Client: The target is a bacterial YokE-like PH domain-containing protein.

Target sequence: MQFKLKEDKILEFLDLNFPQQTFEKGRLLIGQNKRQPLHVYYFGEKFLALLNVNFNTFEYIKVDEVDYNDIKKITLKDGLLFKKMFIETEDFMFNYSTSKALLSDFQNNNFNHFIQNKKERVIFEDGHFI

Starting binder: QNEFTREQFIYLKKELEEIYEAKKKGKLKLSPEAIEELRDDLINLFGGIFTDEMMDELFYLLEKIRKV

The two are predicted to dock like this:
């Protein structure tokens, strides 16, 4: 009936693409910015992946490993209508928003866990999750 | 329009209606700047994905929110 991103399906896809890695539930966060494909980040302790998902078809376009050394800081903010995620790199700031509770079976739970139910929280800085 | 987009639209409309009712009753305070931020977020996330008609419905709700 409803289209939604499923955590277990995304983790299965990650397992196929990175068979040397172990993937855990609770580490996926979704980012949306304008008409870009949906970005789904896997925030493992030592492995970061970025999945691009077609917004209209829910097809997985591609998945890439991202180097944590390229990331300075990740901040979450729980806005009134949107969950916000800011990923600061050396050269760019990626600003993401997602609507609450519509896109997935994991975004609300994982977001709330990472932000520790605060209104704003830095979750990653200088190579470490906080 | 796929079903995913329609579900997001229905959700957003419901949330804006709840915000309107809360502000109308004095249970929620929103500055003009916060309302403009919501508008910018809607444009940035859904401009070109929602139809012009869908966007107009959301903007109408934002105007109702602003006026109470």

Consultant: All structures and outcomes here are computed predictions rather than measurements, and real binding may differ.

Client: What does the first step, Y11F/L45F/I49S, do to the binder?

Consultant: Y11 lies against target K100 and hydrogen-bonds to its backbone, L45 rests on target Q32, F82 and S97, and I49 meets target R35 and F55. The combination is predicted to be deleterious, so the starting design remains the incumbent. No reliable bound arrangement emerges, leaving no contacts to show which mutation is responsible.

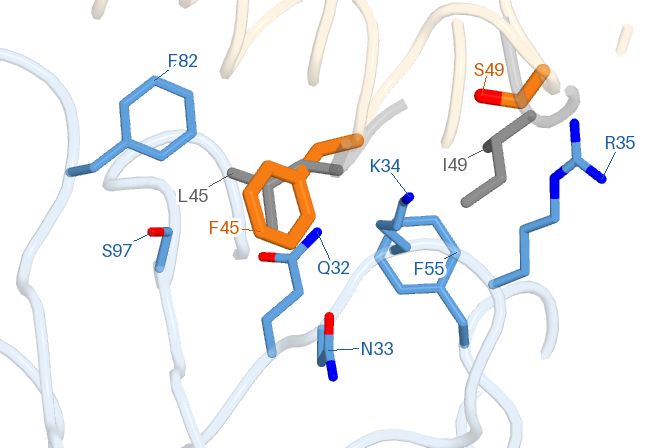
Binder L45F/I49S near target Q32, R35, F55 and F82, with old side chains gray, new ones orange and target residues blue. In every panel, a dashed line is a polar contact in that particular model; the text follows the consensus of the predictions, so the two can differ.

Client: What about E3M/N44D/G47A/I49V?

Consultant: E3 touches target F3, N44 grazes target K34, the G47 backbone hydrogen-bonds to target R35, and I49 meets target R35 and F55. The step is predicted to be neutral and is not kept. M3 retains target F3, while A47 and V49 both lose target R35. A new bond between the backbones of D44 and target K34 may compensate.

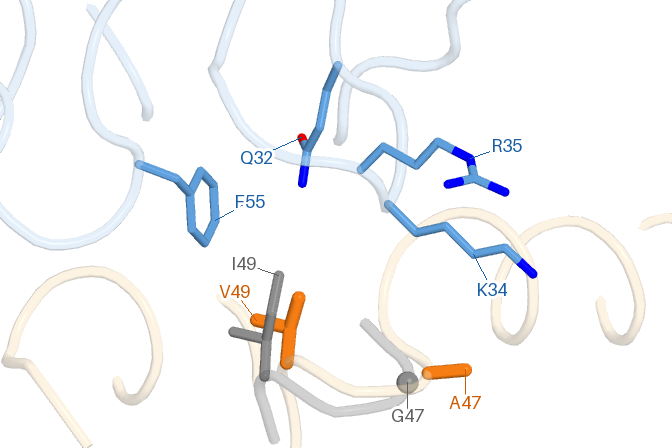
Binder G47A/I49V beside target K34, R35 and F55.

Client: How does E3Q/L45M fare?

Consultant: E3 in helix 1 touches target F3, and L45 in helix 2 covers target Q32, F82 and S97. The prediction comes out level, so the incumbent stays. M45 keeps those partners and adds target T98, but Q3 only brushes target M1, and binder I49 loses target R35. Flexible, nonpolar methionine seems an adequate substitute for leucine.

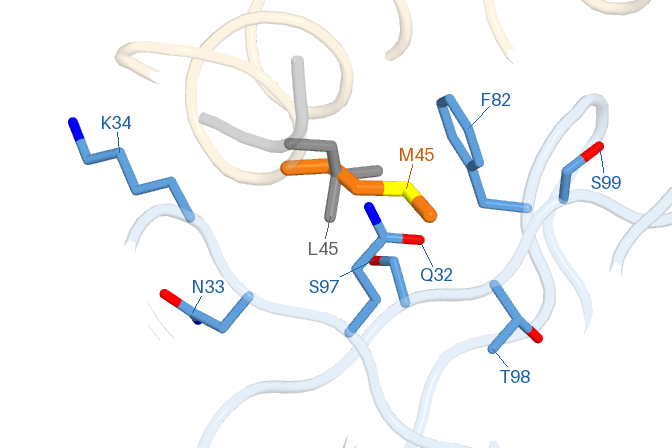
Binder L45M among target Q32, F82, S97 and T98.

Client: And Y11W/L16K/L45G?

Consultant: Y11 bonds to target K100, L16 leans on target L81, and L45 covers the patch around target F82. This is expected to hurt and is dropped. The binder cannot be placed with confidence. Lysine brings charge to a nonpolar contact, and glycine removes a side chain while loosening a helix, so either could contribute, as could the bulky tryptophan.

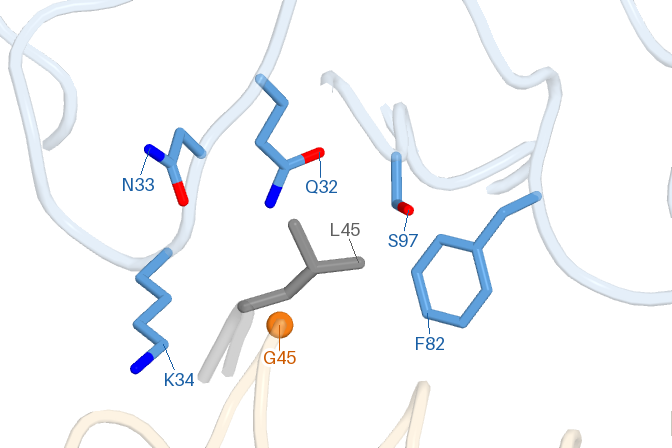
Binder L45G facing target Q32, F82 and S97.

Client: What happens with Y11K/D41L/L45F?

Consultant: D41 in helix 2 touches target F82 and forms a salt bridge with target K84, while Y11 meets target K100 and L45 also meets F82. The variant comes out behind the incumbent in the prediction, with its docking unresolved. Leucine cannot make the salt bridge, though that is only one possible cause among these mutations.

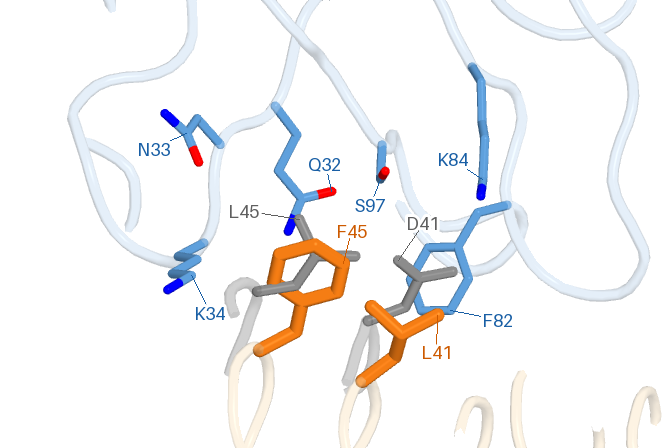
Binder D41L/L45F near target Q32, F82, K84 and S97.

Client: What does L12I/D41K do?

Consultant: L12 and D41 reach target F82 from different helices, and D41 pairs with target K84. The mutations are predicted to impair binding and are discarded. There is no dependable complex to inspect, but repulsion between the new lysine and target K84 is plausible. Isoleucine's different branching may also matter.

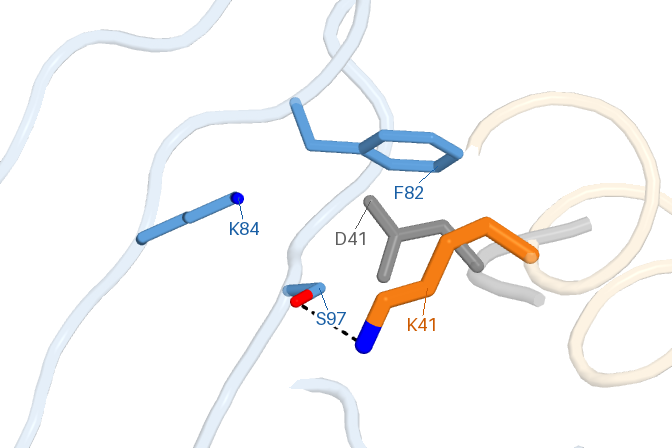
Binder D41K beside target F82, K84 and S97.

Client: How about D41W/F46I/G47D?

Consultant: D41 and F46 both contact target F82, D41 pairs with target K84, and G47, in the loop after helix 2, bonds to target R35. The predicted effect is deleterious, and the incumbent stands. With the binder's placement uncertain, I can only suggest a lost charge pair, altered packing around F82 or reduced loop flexibility.

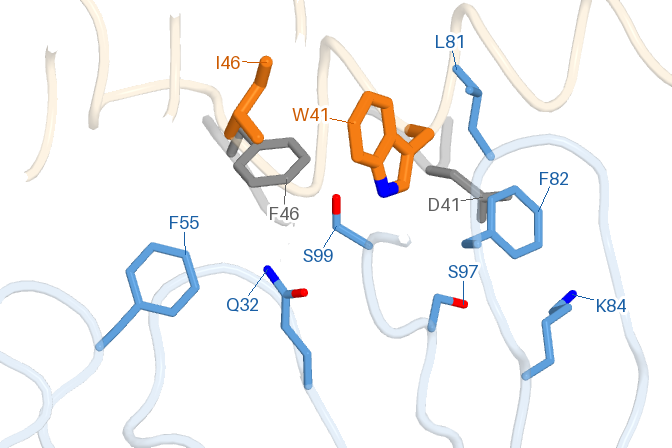
Binder D41W/F46I with target F55, F82, K84 and S99.

Client: What comes of Y11F/S31T?

Consultant: Y11 hydrogen-bonds to the backbone of target K100, whereas loop residue S31 has no consistent partner. Predicted binding is essentially unchanged, and neither mutation is kept. Lacking the hydroxyl, F11 gives up that bond and settles against target A101, while binder E3 leaves target F3. The hydrogen bond therefore looks dispensable, which points suspicion in the first step toward L45F or I49S.

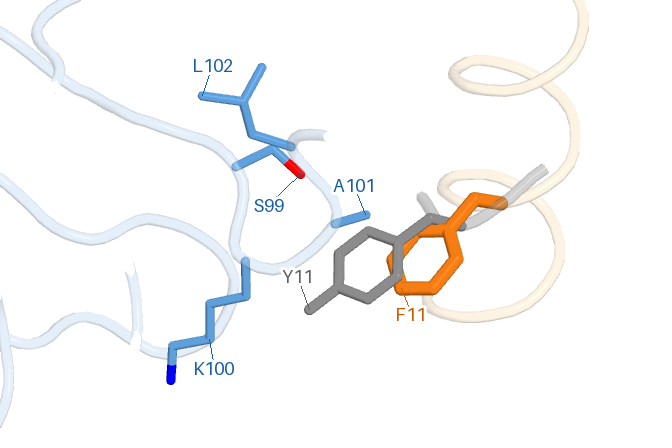
Binder Y11F alongside target K100 and A101.

Client: And E7Q/E15D/L30F/L38F?

Consultant: E7 skims target F3 and L102, E15 and L38 touch target L81, and L30 meets target L80. This set is expected to hurt, so it is left behind. No convincing complex forms in the prediction. The added rings might crowd the target loop carrying L80 and L81, but their effect is not isolated.

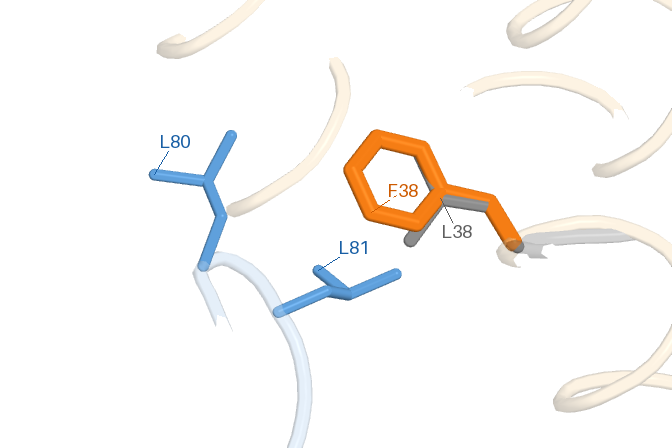
Binder L38F next to target L80 and L81.

Client: Where does E3Q/F4R/Q8H/L38Y land?

Consultant: In helix 1, E3 touches target F3, F4 nestles against target F55, F58 and L103, and Q8 also meets L103. In helix 2, L38 contacts target L81. The prediction puts the variant behind the incumbent and leaves its orientation unclear. Disturbed nonpolar packing on either helix could be responsible.

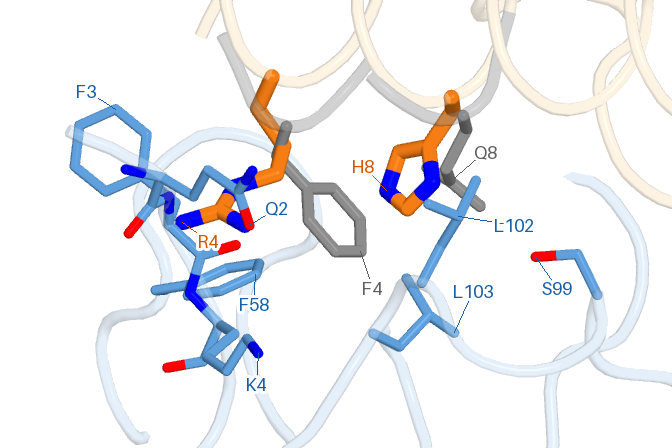
Binder F4R/Q8H, laid onto the earlier design's pose, near target F3, F58 and L103.

Client: What is the effect of L12A/E37K?

Consultant: L12 rests against target F82, and E37 in helix 2 forms a salt bridge with target K84. The pair is predicted to be deleterious and is not retained. Without a trustworthy bound structure, the likely explanations are a gap left by the small alanine and a positive charge facing target K84.

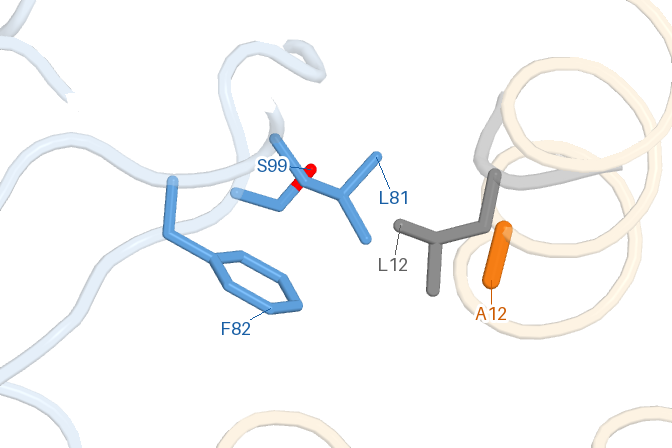
Binder L12A near target L81, F82 and S99.

Client: What about I19M/L45I/G47S?

Consultant: I19 in helix 1 spans target L80 and L81, L45 covers target Q32, F82 and S97, and G47 bonds to target R35. The modelled interface holds about steady, and the incumbent remains. I45 preserves leucine's partners, M19 keeps only target L81, and S47 merely grazes target K34. The design apparently tolerates these modest changes, even without glycine's backbone bond.

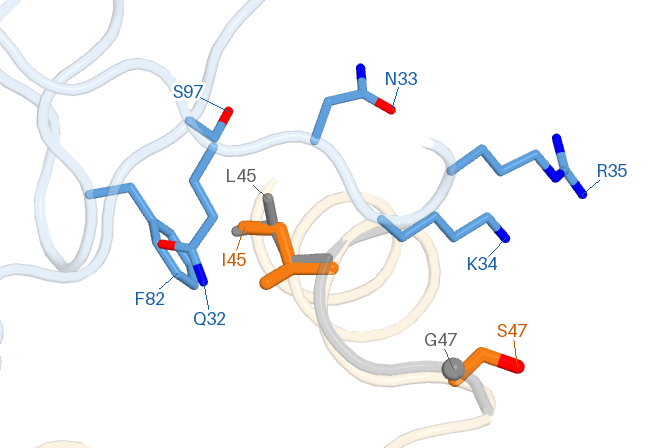
Binder L45I/G47S with target Q32, K34, R35, F82 and S97.

Client: What follows from E3D/T5I/L38R/F46I?

Consultant: In helix 1, E3 touches target F3 and T5 brushes target F55. In helix 2, L38 meets target L81 and F46 meets target F82. The modelled interface deteriorates, so the incumbent is unchanged. The binder finds no clear placement. A long, charged arginine may fit poorly beside L81, and losing the ring at position 46 could also contribute.

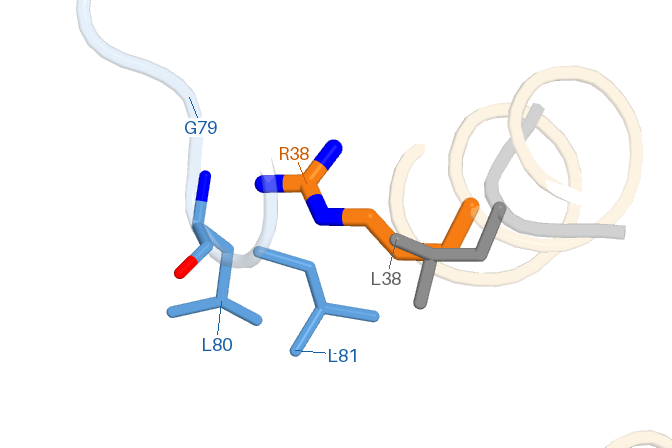
Binder L38R beside target G79, L80 and L81.

Client: How does L30V/F46Y do?

Consultant: Loop residue L30 touches target L80, and F46 at the end of helix 2 touches target F82. The step is predicted to improve binding and becomes the incumbent. V30 keeps target L80, while Y46 hydrogen-bonds to target S99. Binder L28, L38 and N44 gain contacts with target L80, F82 and K34, respectively, and I49 loses target R35. Tyrosine plausibly helps by offering serine a polar partner while retaining the ring, although V30 may share the credit.

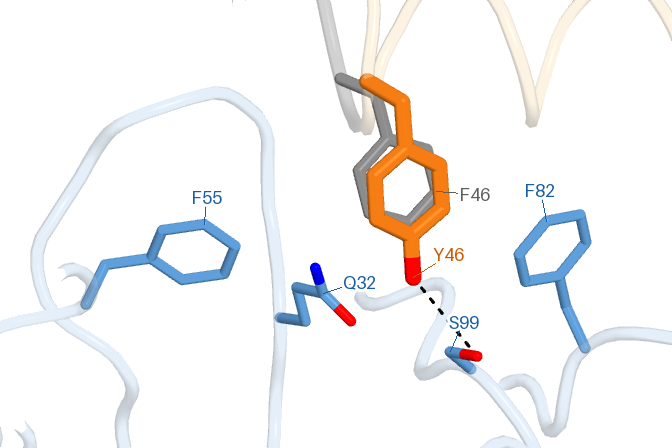
Binder F46Y among target Q32, F55, F82 and S99.

Client: What does E3Q/E37N/I49V do to that design?

Consultant: E3 now only grazes target F3, E37 forms its salt bridge with target K84, and loop residue I49 rests on target F55. The variant comes out behind in the prediction and is dropped. Q3 settles against target F3, but N37 has no lasting partner, V49 trades target F55 for R35, and binder F4 loses target L103. The broken salt bridge is the likeliest cause, since E3Q and I49V each appear in earlier neutral steps.

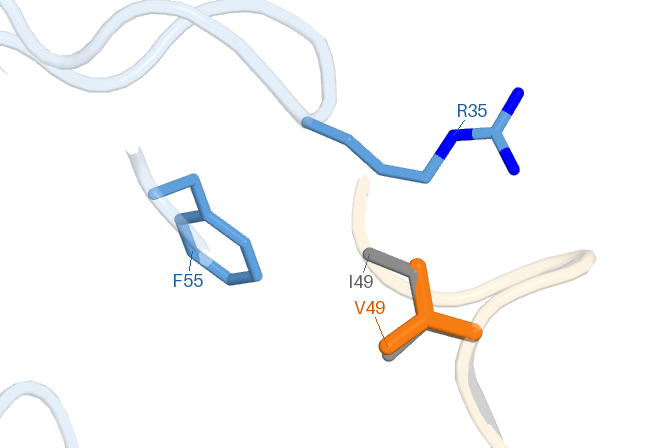
Binder I49V near target R35 and F55.

Client: And E3A/F4E/Y11F/L45T?

Consultant: In the incumbent, E3 skims target F3, F4 contacts target F3, F58 and L103, Y11 lies against target K100 and A101, and L45 covers target Q32, F82 and S97. The step is predicted to be strongly beneficial, and all its mutations carry forward. A3 has no consistent contact, E4 keeps target F3 and L103, F11 retains tyrosine's partners, and T45 keeps only target F82. Binder E7 gains target L103 and I49 regains target R35, while L28 leaves target L80. The smaller side chains may let the helices sit differently, but the contacts do not explain so large a gain or single out a mutation.

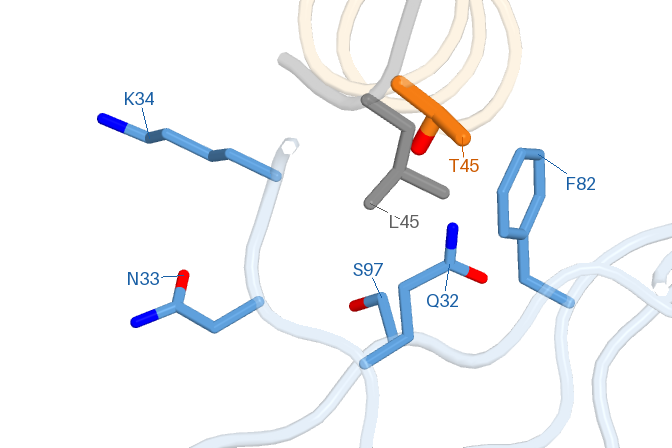
Binder L45T facing target Q32, F82 and S97.

Client: How does L38N/D41N/N44D fare?

Consultant: All sit in helix 2. L38 touches target L80 and L81, D41 meets target F82 and pairs with K84, and N44 touches target K34 while its backbone bonds to target R35. The modelled interface improves, making this the incumbent. N38 keeps target L80 and hydrogen-bonds to the backbone of L81. N41 keeps target F82 and replaces the K84 salt bridge with a hydrogen bond, while D44 stays against target K34. The backbone of binder T45 now bonds to target R35, and E15 loses target L81. Compact asparagine may suit the target loop by pairing with its backbone, and aspartate may complement the positive K34, though no mutation is isolated.

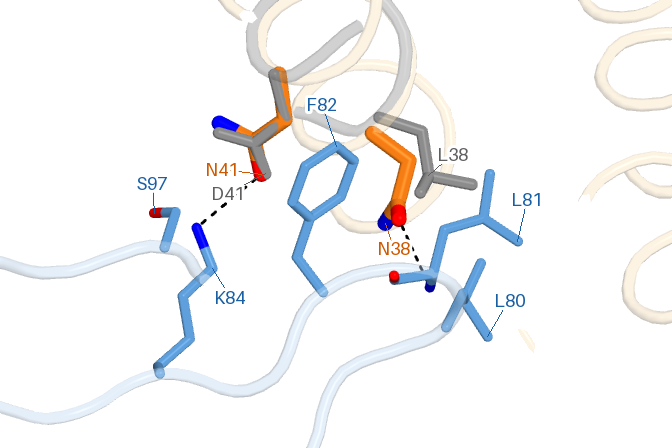
Binder L38N/D41N with target L80, L81, F82 and K84.

Client: Which design is best overall?

Consultant: The incumbent carrying E3A/F4E/Y11F/L30V/L38N/D41N/N44D/L45T/F46Y comes out far ahead of the start in the prediction, with a confidently modelled interface.

Final binder: QNAETREQFIFLKKELEEIYEAKKKGKLKVSPEAIEENRDNLIDTYGGIFTDEMMDELFYLLEKIRKV

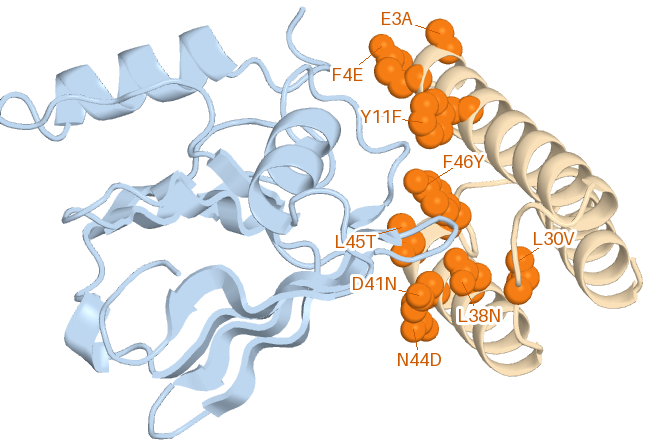
The whole final complex, with the target pale blue, the binder pale orange and side chains that differ from the start as orange spheres.

Client: What does this target want from a binder?

Consultant: The predictions favor nonpolar side chains at binder positions 12, 16, 19, 30 and 42 around target L80, L81 and F82. Helix 1 extends the interface, with F11 on target K100 and A101, and E4, E7 and Q8 on target L103. Along helix 2, they favor polar partners: an acid at 37 and asparagine or aspartate at 41 for target K84, asparagine at 38 for the L81 backbone, and tyrosine at 46 for target S99. Binder D44, a compact T45, G47 and I49 cover target K34, R35 and F55.

They disfavor variants with positive charge at 37 or 41, nonpolar residues at 41, rings or arginine at 38, phenylalanine or glycine at 45, or isoleucine at 46. Each of those mutations comes with others, so these preferences remain inferences.